# Minibinder design against a Lachnospiraceae HTH LytTR-type domain-containing protein

Target sequence: MDAILHKMNFAVKKKKFKFNEGEKEINIDNILYIESKLHKLQFYIMEDKIKIYNLYGTLNELENELKDFHFIRIHQSYLTNLKYIRSVKCYKVLLCNNQELLIPKARYKNVKDEFISYKGEL

Starting binder sequence: GSEEEEAEQLAEVLEAAAGIAEYSKNMSKAARRKFIRGALEEVEDLGLSPKMKRLYRRMLRAIANQ

Here is the predicted structure of the unmutated complex.
Amino acid sequence: MDAILHKMNFAVKKKKFKFNEGEKEINIDNILYIESKLHKLQFYIMEDKIKIYNLYGTLNELENELKDFHFIRIHQSYLTNLKYIRSVKCYKVLLCNNQELLIPKARYKNVKDEFISYKGEL
Amino acid sequence: GSEEEEAEQLAEVLEAAAGIAEYSKNMSKAARRKFIRGALEEVEDLGLSPKMKRLYRRMLRAIANQ
């Protein structure tokens, strides 16, 4: 019973993506963030080191596809995994790899509120 | 300056359009048009000059009709 439920839990957190580099099944928990550059979506994936995979699409559609996971649209060009945010300060997100991503003024209060709420649920 | 910024944006637009054209080459006509419609809805919010937005829209529409 418990082993079956554990395996089902792992399967629920994986999705297949048709990257330009090839079709891959990704553990959603390993996605650090996705950046959009004129509809080229760059996925930053936590593996033994950070790997970058690309596909063409829109962050609007991707945000909808990932709505059941803890992602937040911090910028029109960034969809970020709350799991890897260390802090939200001074209109910036600091990620676990010390990378900083900018948050536009209009989004800042919502991003900070969502981060605090996420941390309260852990 | 301004000439360098325009050249950089032009290169970005051309690269993006070429990549999208190749990516969508084997899609059904309906799937390609749906993808391009979604992309067009986002163009206004891109950090491109008005001239580059017009060019990008033109290229996206051309891809939808290939």

All structures and binding effects described here are computed estimates that would need confirming by experiment.

Round 1. Here E42→W sharply lowers predicted binding relative to the starting design. Binder E42, in helix 2, hydrogen bonds to target H39 and N60, including the N60 backbone, and rests against target T58. With tryptophan, the model finds no reliable placement for the binder. The bulky ring probably fits this polar site poorly, and it cannot accept hydrogen bonds as a carboxylate does.

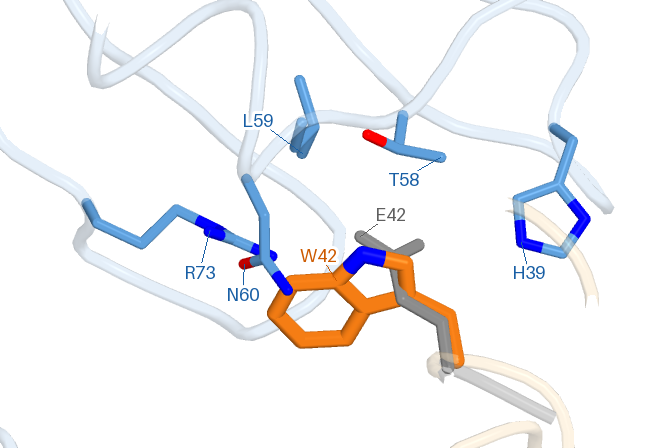
E42→W overlaid on the earlier pose, with the old side chain in gray, the new one in orange, and target H39, T58, L59, N60 and R73 in blue. The close-ups each come from a single predicted structure, whose polar contacts are dashed; the text counts only contacts that most of the models share.

Round 2. Following I20→Y, predicted binding is reduced. Binder I20, in helix 1, lies against the ring of target Y56, whereas the tyrosine variant has no dependable docked structure. A compact aliphatic side chain may suit this spot better than a larger ring with a polar tip.

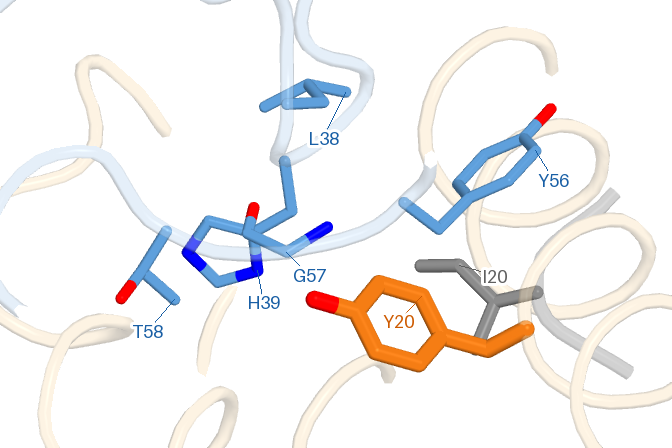
I20→Y near target L38, H39, Y56, G57 and T58.

Round 3. Our model estimates that E42→A diminishes binding. Alanine cannot make glutamate's hydrogen bonds to target H39 and N60, and the binder's position becomes uncertain. Since so small a residue is unlikely to clash, the loss suggests that the glutamate itself contributes.

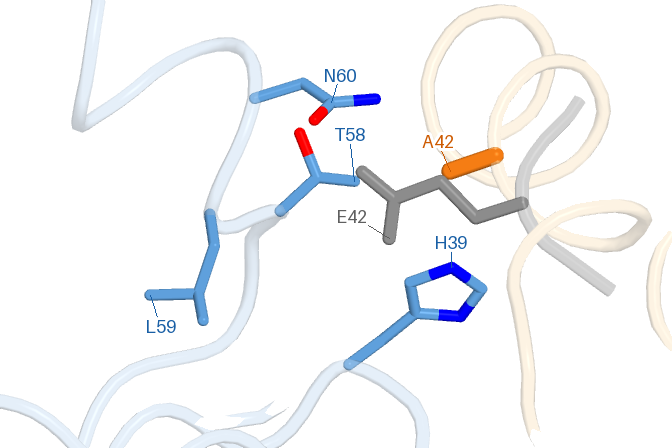
E42→A with target H39, T58, L59 and N60.

Round 4. For the E42→R variant, the computed strength of binding shrinks greatly, and no trustworthy complex emerges. Arginine is long and polar, but it reverses the charge and offers hydrogen bond donors where target H39 and N60 previously met an acceptor. Polarity alone appears insufficient.

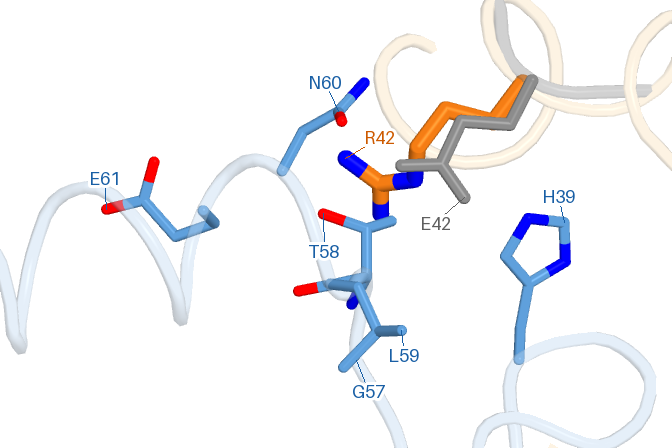
E42→R overlaid on the earlier pose, beside target H39, T58, N60 and E61.

Round 5. Judged against the current lead, still the starting design, E42→G confers diminished predicted binding. The side chain that reached target H39, T58 and N60 is gone, and the docking is unresolved. Glycine may also loosen helix 2. Like alanine, it costs less than tryptophan or arginine, suggesting that a vacancy is less disruptive than a large mismatched group.

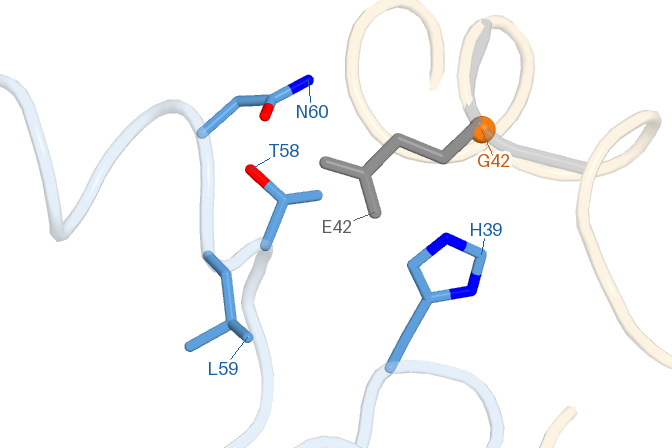
E42→G beside target H39, T58, L59 and N60.

Round 6. Here Y56→L, in binder helix 3, greatly lowers modelled binding. The binder's tyrosine leans on target H39 and hydrogen bonds to both H39 and the backbone of target L38. The leucine variant cannot be placed with confidence, plausibly because it retains hydrophobic character but lacks the flat ring and its hydroxyl.

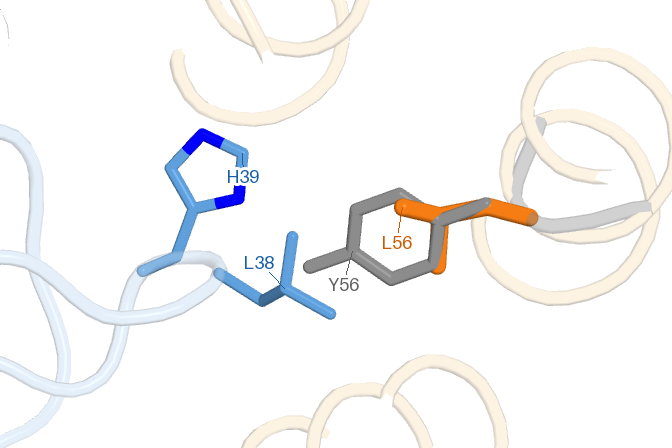
Binder Y56→L overlaid on the earlier pose, with target L38 and H39.

Round 7. Following Y56→N in the binder, expected binding is reduced. Asparagine still hydrogen bonds to target H39, but gives up the packing against it and the bond to the target L38 backbone. Elsewhere, binder I20 gains contact with H39, while hydrogen bonds from the binder A39 backbone to H39 and from binder E42 to target N60 disappear. The surviving polar link may explain why asparagine costs less than leucine.

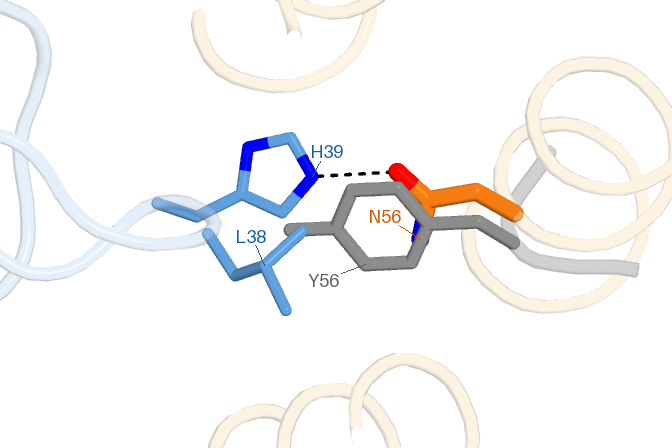
Binder Y56→N with target L38 and H39.

Round 8. Our model estimates that L46→M boosts binding substantially, and this variant becomes the current lead. In the loop after binder helix 2, leucine touches only target L38, whereas methionine reaches both L38 and H39. Binder E42 also gains a hydrogen bond to the target L59 backbone, and binder Y56 settles against L38. The longer, unbranched side chain probably molds to this surface better and lets its neighbors seat more closely.

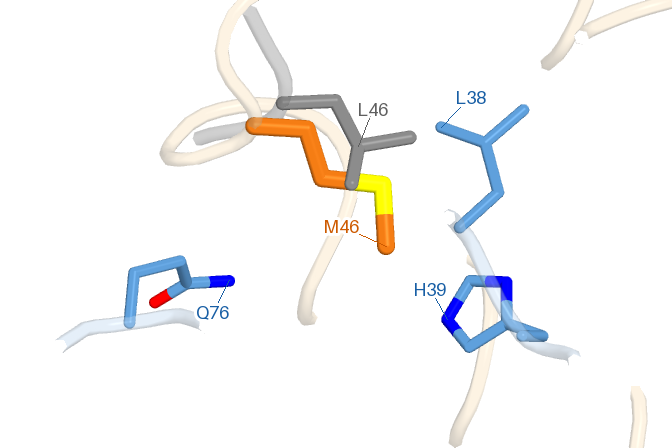
L46→M near target L38, H39 and Q76.

Round 9. For the binder Y56→L variant, now built with M46 present, predicted binding strength shrinks steeply. In the current lead, the tyrosine contacts target L38 and H39 and hydrogen bonds to H39. Leucine again leaves the complex poorly defined, so the added methionine packing does not seem to make the tyrosine dispensable.

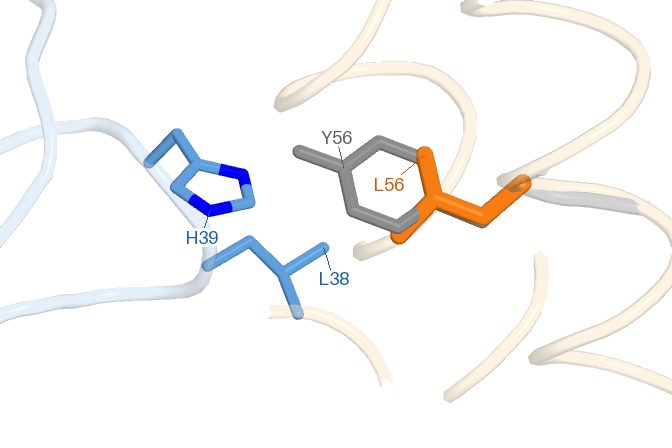
Binder Y56→L in the M46 design, overlaid on the earlier pose beside target L38 and H39.

Round 10. Judged against the current lead, M46→R confers much weaker modelled binding. Arginine gives up the contacts with target L38 and H39 and forms a salt bridge with target E35. Binder F35 also loses touch with target G57, and binder E42 loses its hydrogen bond to H39. The new charge pair apparently cannot repay the lost nonpolar packing and the disturbance around it.

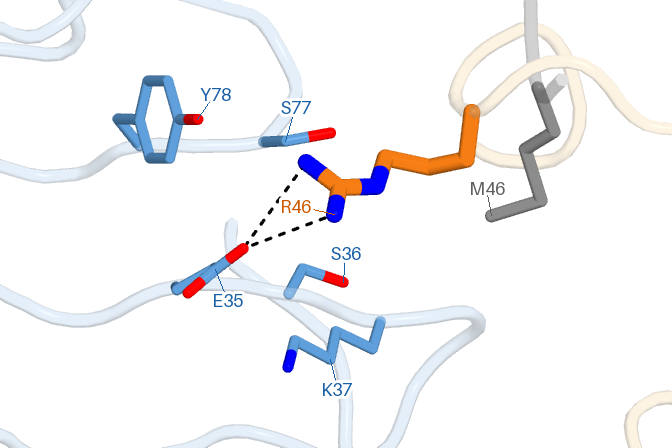
M46→R with the old binder overlaid on the new pose, near target E35, S36, K37, S77 and Y78.

Round 11. Here I20→T lowers computed binding severely. Threonine shares the branched shape of isoleucine, but is shorter and carries a hydroxyl. Where isoleucine met target Y56, there is now no reliably modelled interface, which suggests that this ring needs a fuller nonpolar partner.

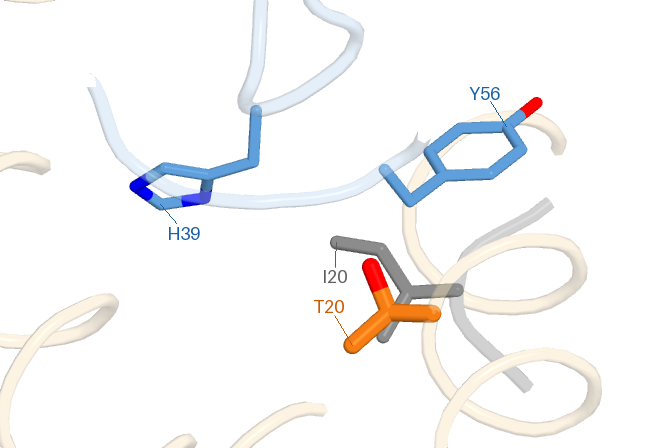
I20→T with target H39 and Y56.

Round 12. Following F35→Y, predicted binding is greatly reduced. Binder F35, in helix 2, sits against target Y56 and G57. Tyrosine adds only a hydroxyl, yet the model no longer settles on a bound arrangement. That oxygen may crowd the target or become buried without a hydrogen bond partner.

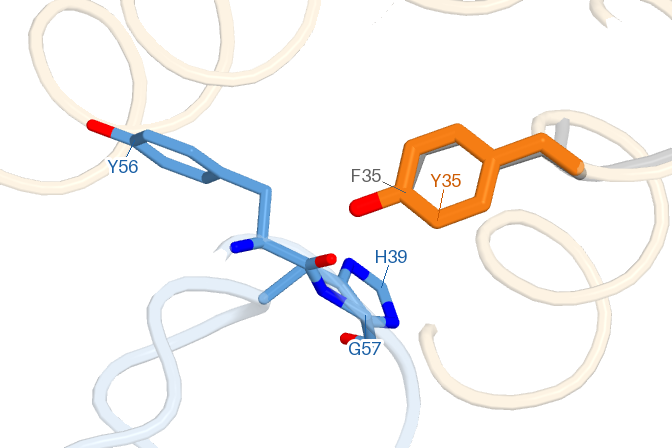
F35→Y overlaid on the earlier pose, with target H39, Y56 and G57.

Round 13. Our model estimates that E42→R, repeated with M46 present, diminishes binding drastically. The glutamate in the current lead hydrogen bonds to target H39 and N60 and to the backbone at L59 and N60, while arginine again yields no credible placement. Backbone NH groups pair well with a carboxylate, which could explain why none of the replacements tried matches glutamate.

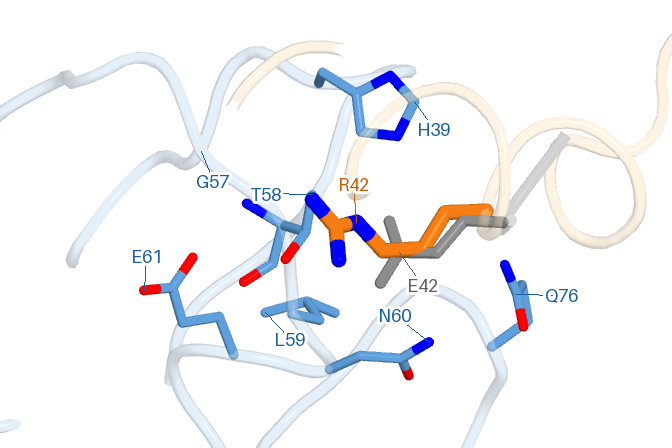
E42→R in the M46 design, overlaid on the earlier pose near target H39, T58, L59, N60 and Q76.

Round 14. For the D45→T variant, the expected strength of binding shrinks. Binder D45, at the end of helix 2, only grazes target Q76, and threonine makes a backbone hydrogen bond to it. Binder I20 gains contact with target H39, but binder E42 loses its bond to the target L59 backbone and binder Y56 no longer rests on target L38. These losses may outweigh the gains, or the beta-branched residue may suit the helix less well.

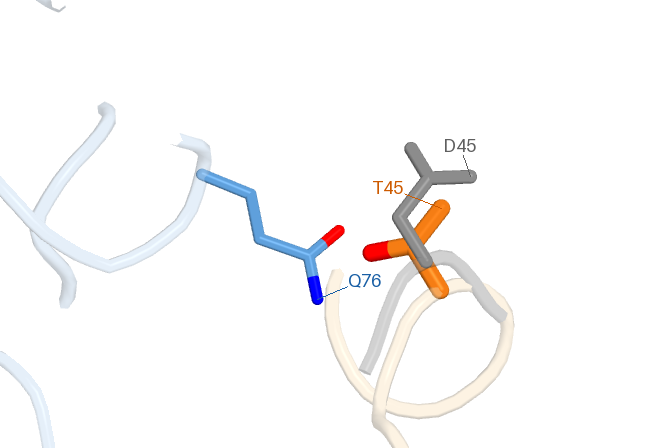
D45→T beside target Q76.

Round 15. Judged against the current lead, E15→Q confers improved predicted binding and is carried forward with M46. The edit removes a negative charge from binder helix 1 while preserving side chain size. Neither residue makes lasting contact with the target, so the contacts do not explain the gain.

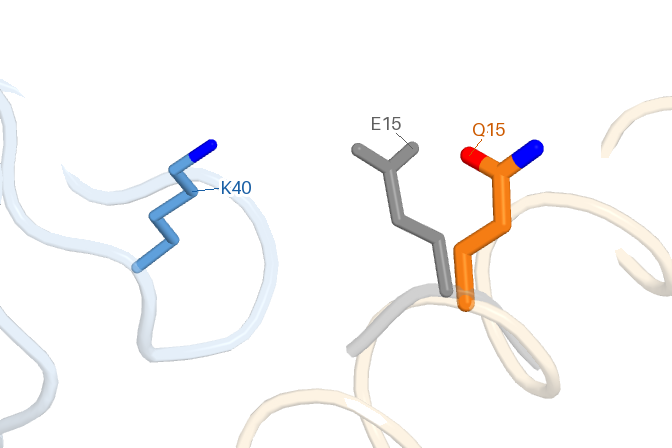
E15→Q with target K40.

Round 16. Here A39→M raises modelled binding and joins Q15 and M46 in the current lead. Binder A39, in helix 2, touches target H39 and hydrogen bonds to it through the binder backbone. Methionine keeps those interactions and extends to target Y56 and G57. Binder Y23 also gains a hydrogen bond to the target K18 backbone and contact with target L55, although binder E42 loses its bond to the target L59 backbone and binder Y56 its packing on target L38. Filling space that alanine left open probably more than offsets these losses.

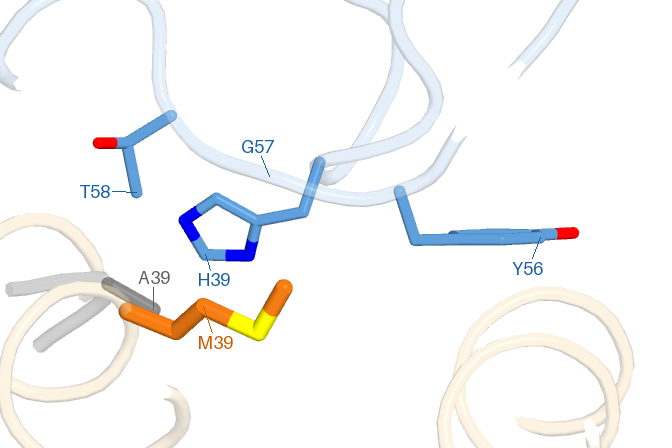
Binder A39→M with target H39, Y56, G57 and T58.

Round 17. Following I20→E, computed binding is sharply reduced. A charged group replaces the hydrocarbon that lay on target Y56, and the binder has no well-defined position. Burying a carboxylate there would likely be costly. Tyrosine, threonine and glutamate all add polarity at this site, and all fare worse than isoleucine.

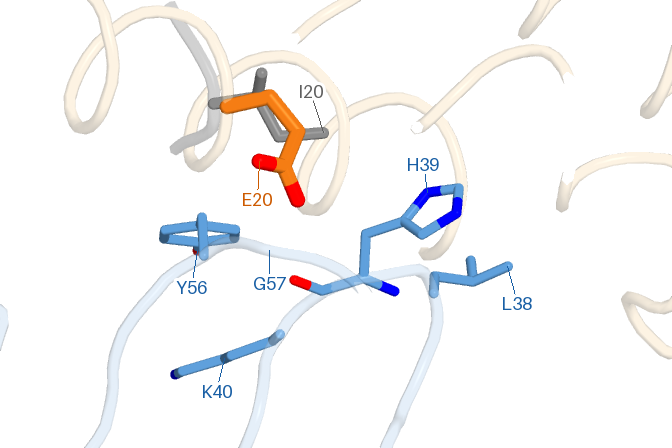
I20→E overlaid on the earlier pose, near target L38, H39, K40, Y56 and G57.

Round 18. Our model estimates that M52→A leaves binding about the same, and the edit is not kept. Neither residue at this binder helix 3 position engages the target consistently, which may be why truncation is tolerated. The backbone hydrogen bond from binder M39 to target H39 drops out at no evident cost.

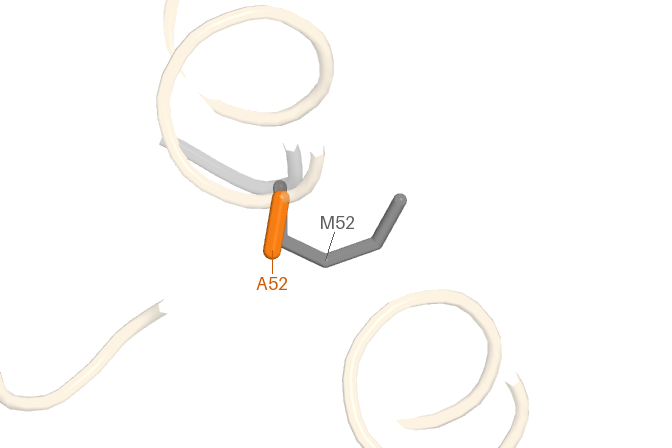
M52→A, with no target residue near enough to draw.

Round 19. For the G47→E variant, predicted binding strength persists at roughly the same level, and the current lead stands. This binder loop position lies between M46 and L48, both of which touch target L38, but neither glycine nor glutamate holds a target contact. The added side chain probably faces solvent.

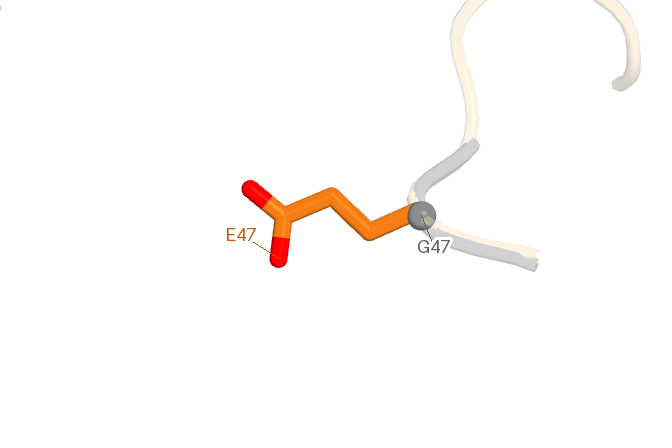
G47→E, with no target residue within drawing range.

The best design overall is E15→Q + A39→M + L46→M. It is predicted to bind far better than the starting design, and its interface is modelled with confidence.

Final binder sequence: GSEEEEAEQLAEVLQAAAGIAEYSKNMSKAARRKFIRGMLEEVEDMGLSPKMKRLYRRMLRAIANQ

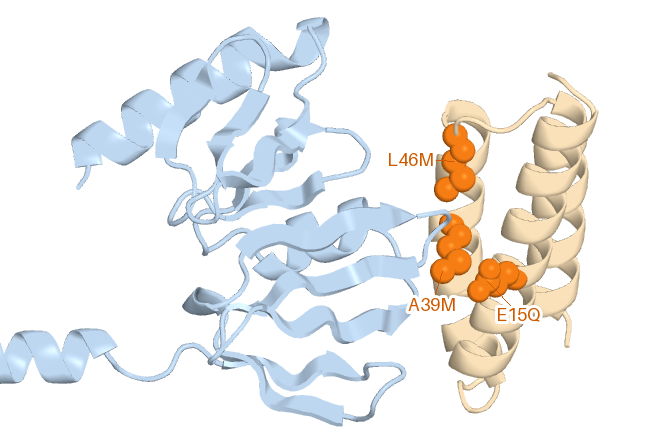
The whole final complex, with the target in pale blue, the binder in pale orange and the side chains of E15→Q + A39→M + L46→M as orange spheres.

The predictions favor a binder that covers target L38, H39, Y56 and G57 with closely fitted, mostly nonpolar side chains. Binder A16, M46 and L48 gather around target L38, while binder I20, Y23, F35 and M39 meet target Y56. Flexible methionines do well at binder positions 39 and 46, apparently by reaching surface that shorter residues miss. Among the residues tried, position 20 prefers aliphatic isoleucine and position 35 an aromatic ring without a hydroxyl.

They also favor specific polar partners around target H39. Glutamate at binder position 42 hydrogen bonds to target H39 and N60, and tyrosine at binder position 56 combines ring packing with bonds to H39 and the target L38 backbone. Glutamine is preferred to glutamate at binder position 15 for reasons that remain unclear, and positions 47 and 52 tolerate the edits tested. The binder changes to avoid, on these predictions, are replacing E42 or Y56, adding polarity at 20 or 35, placing threonine at 45, and trading the nonpolar contacts at 46 for a salt bridge.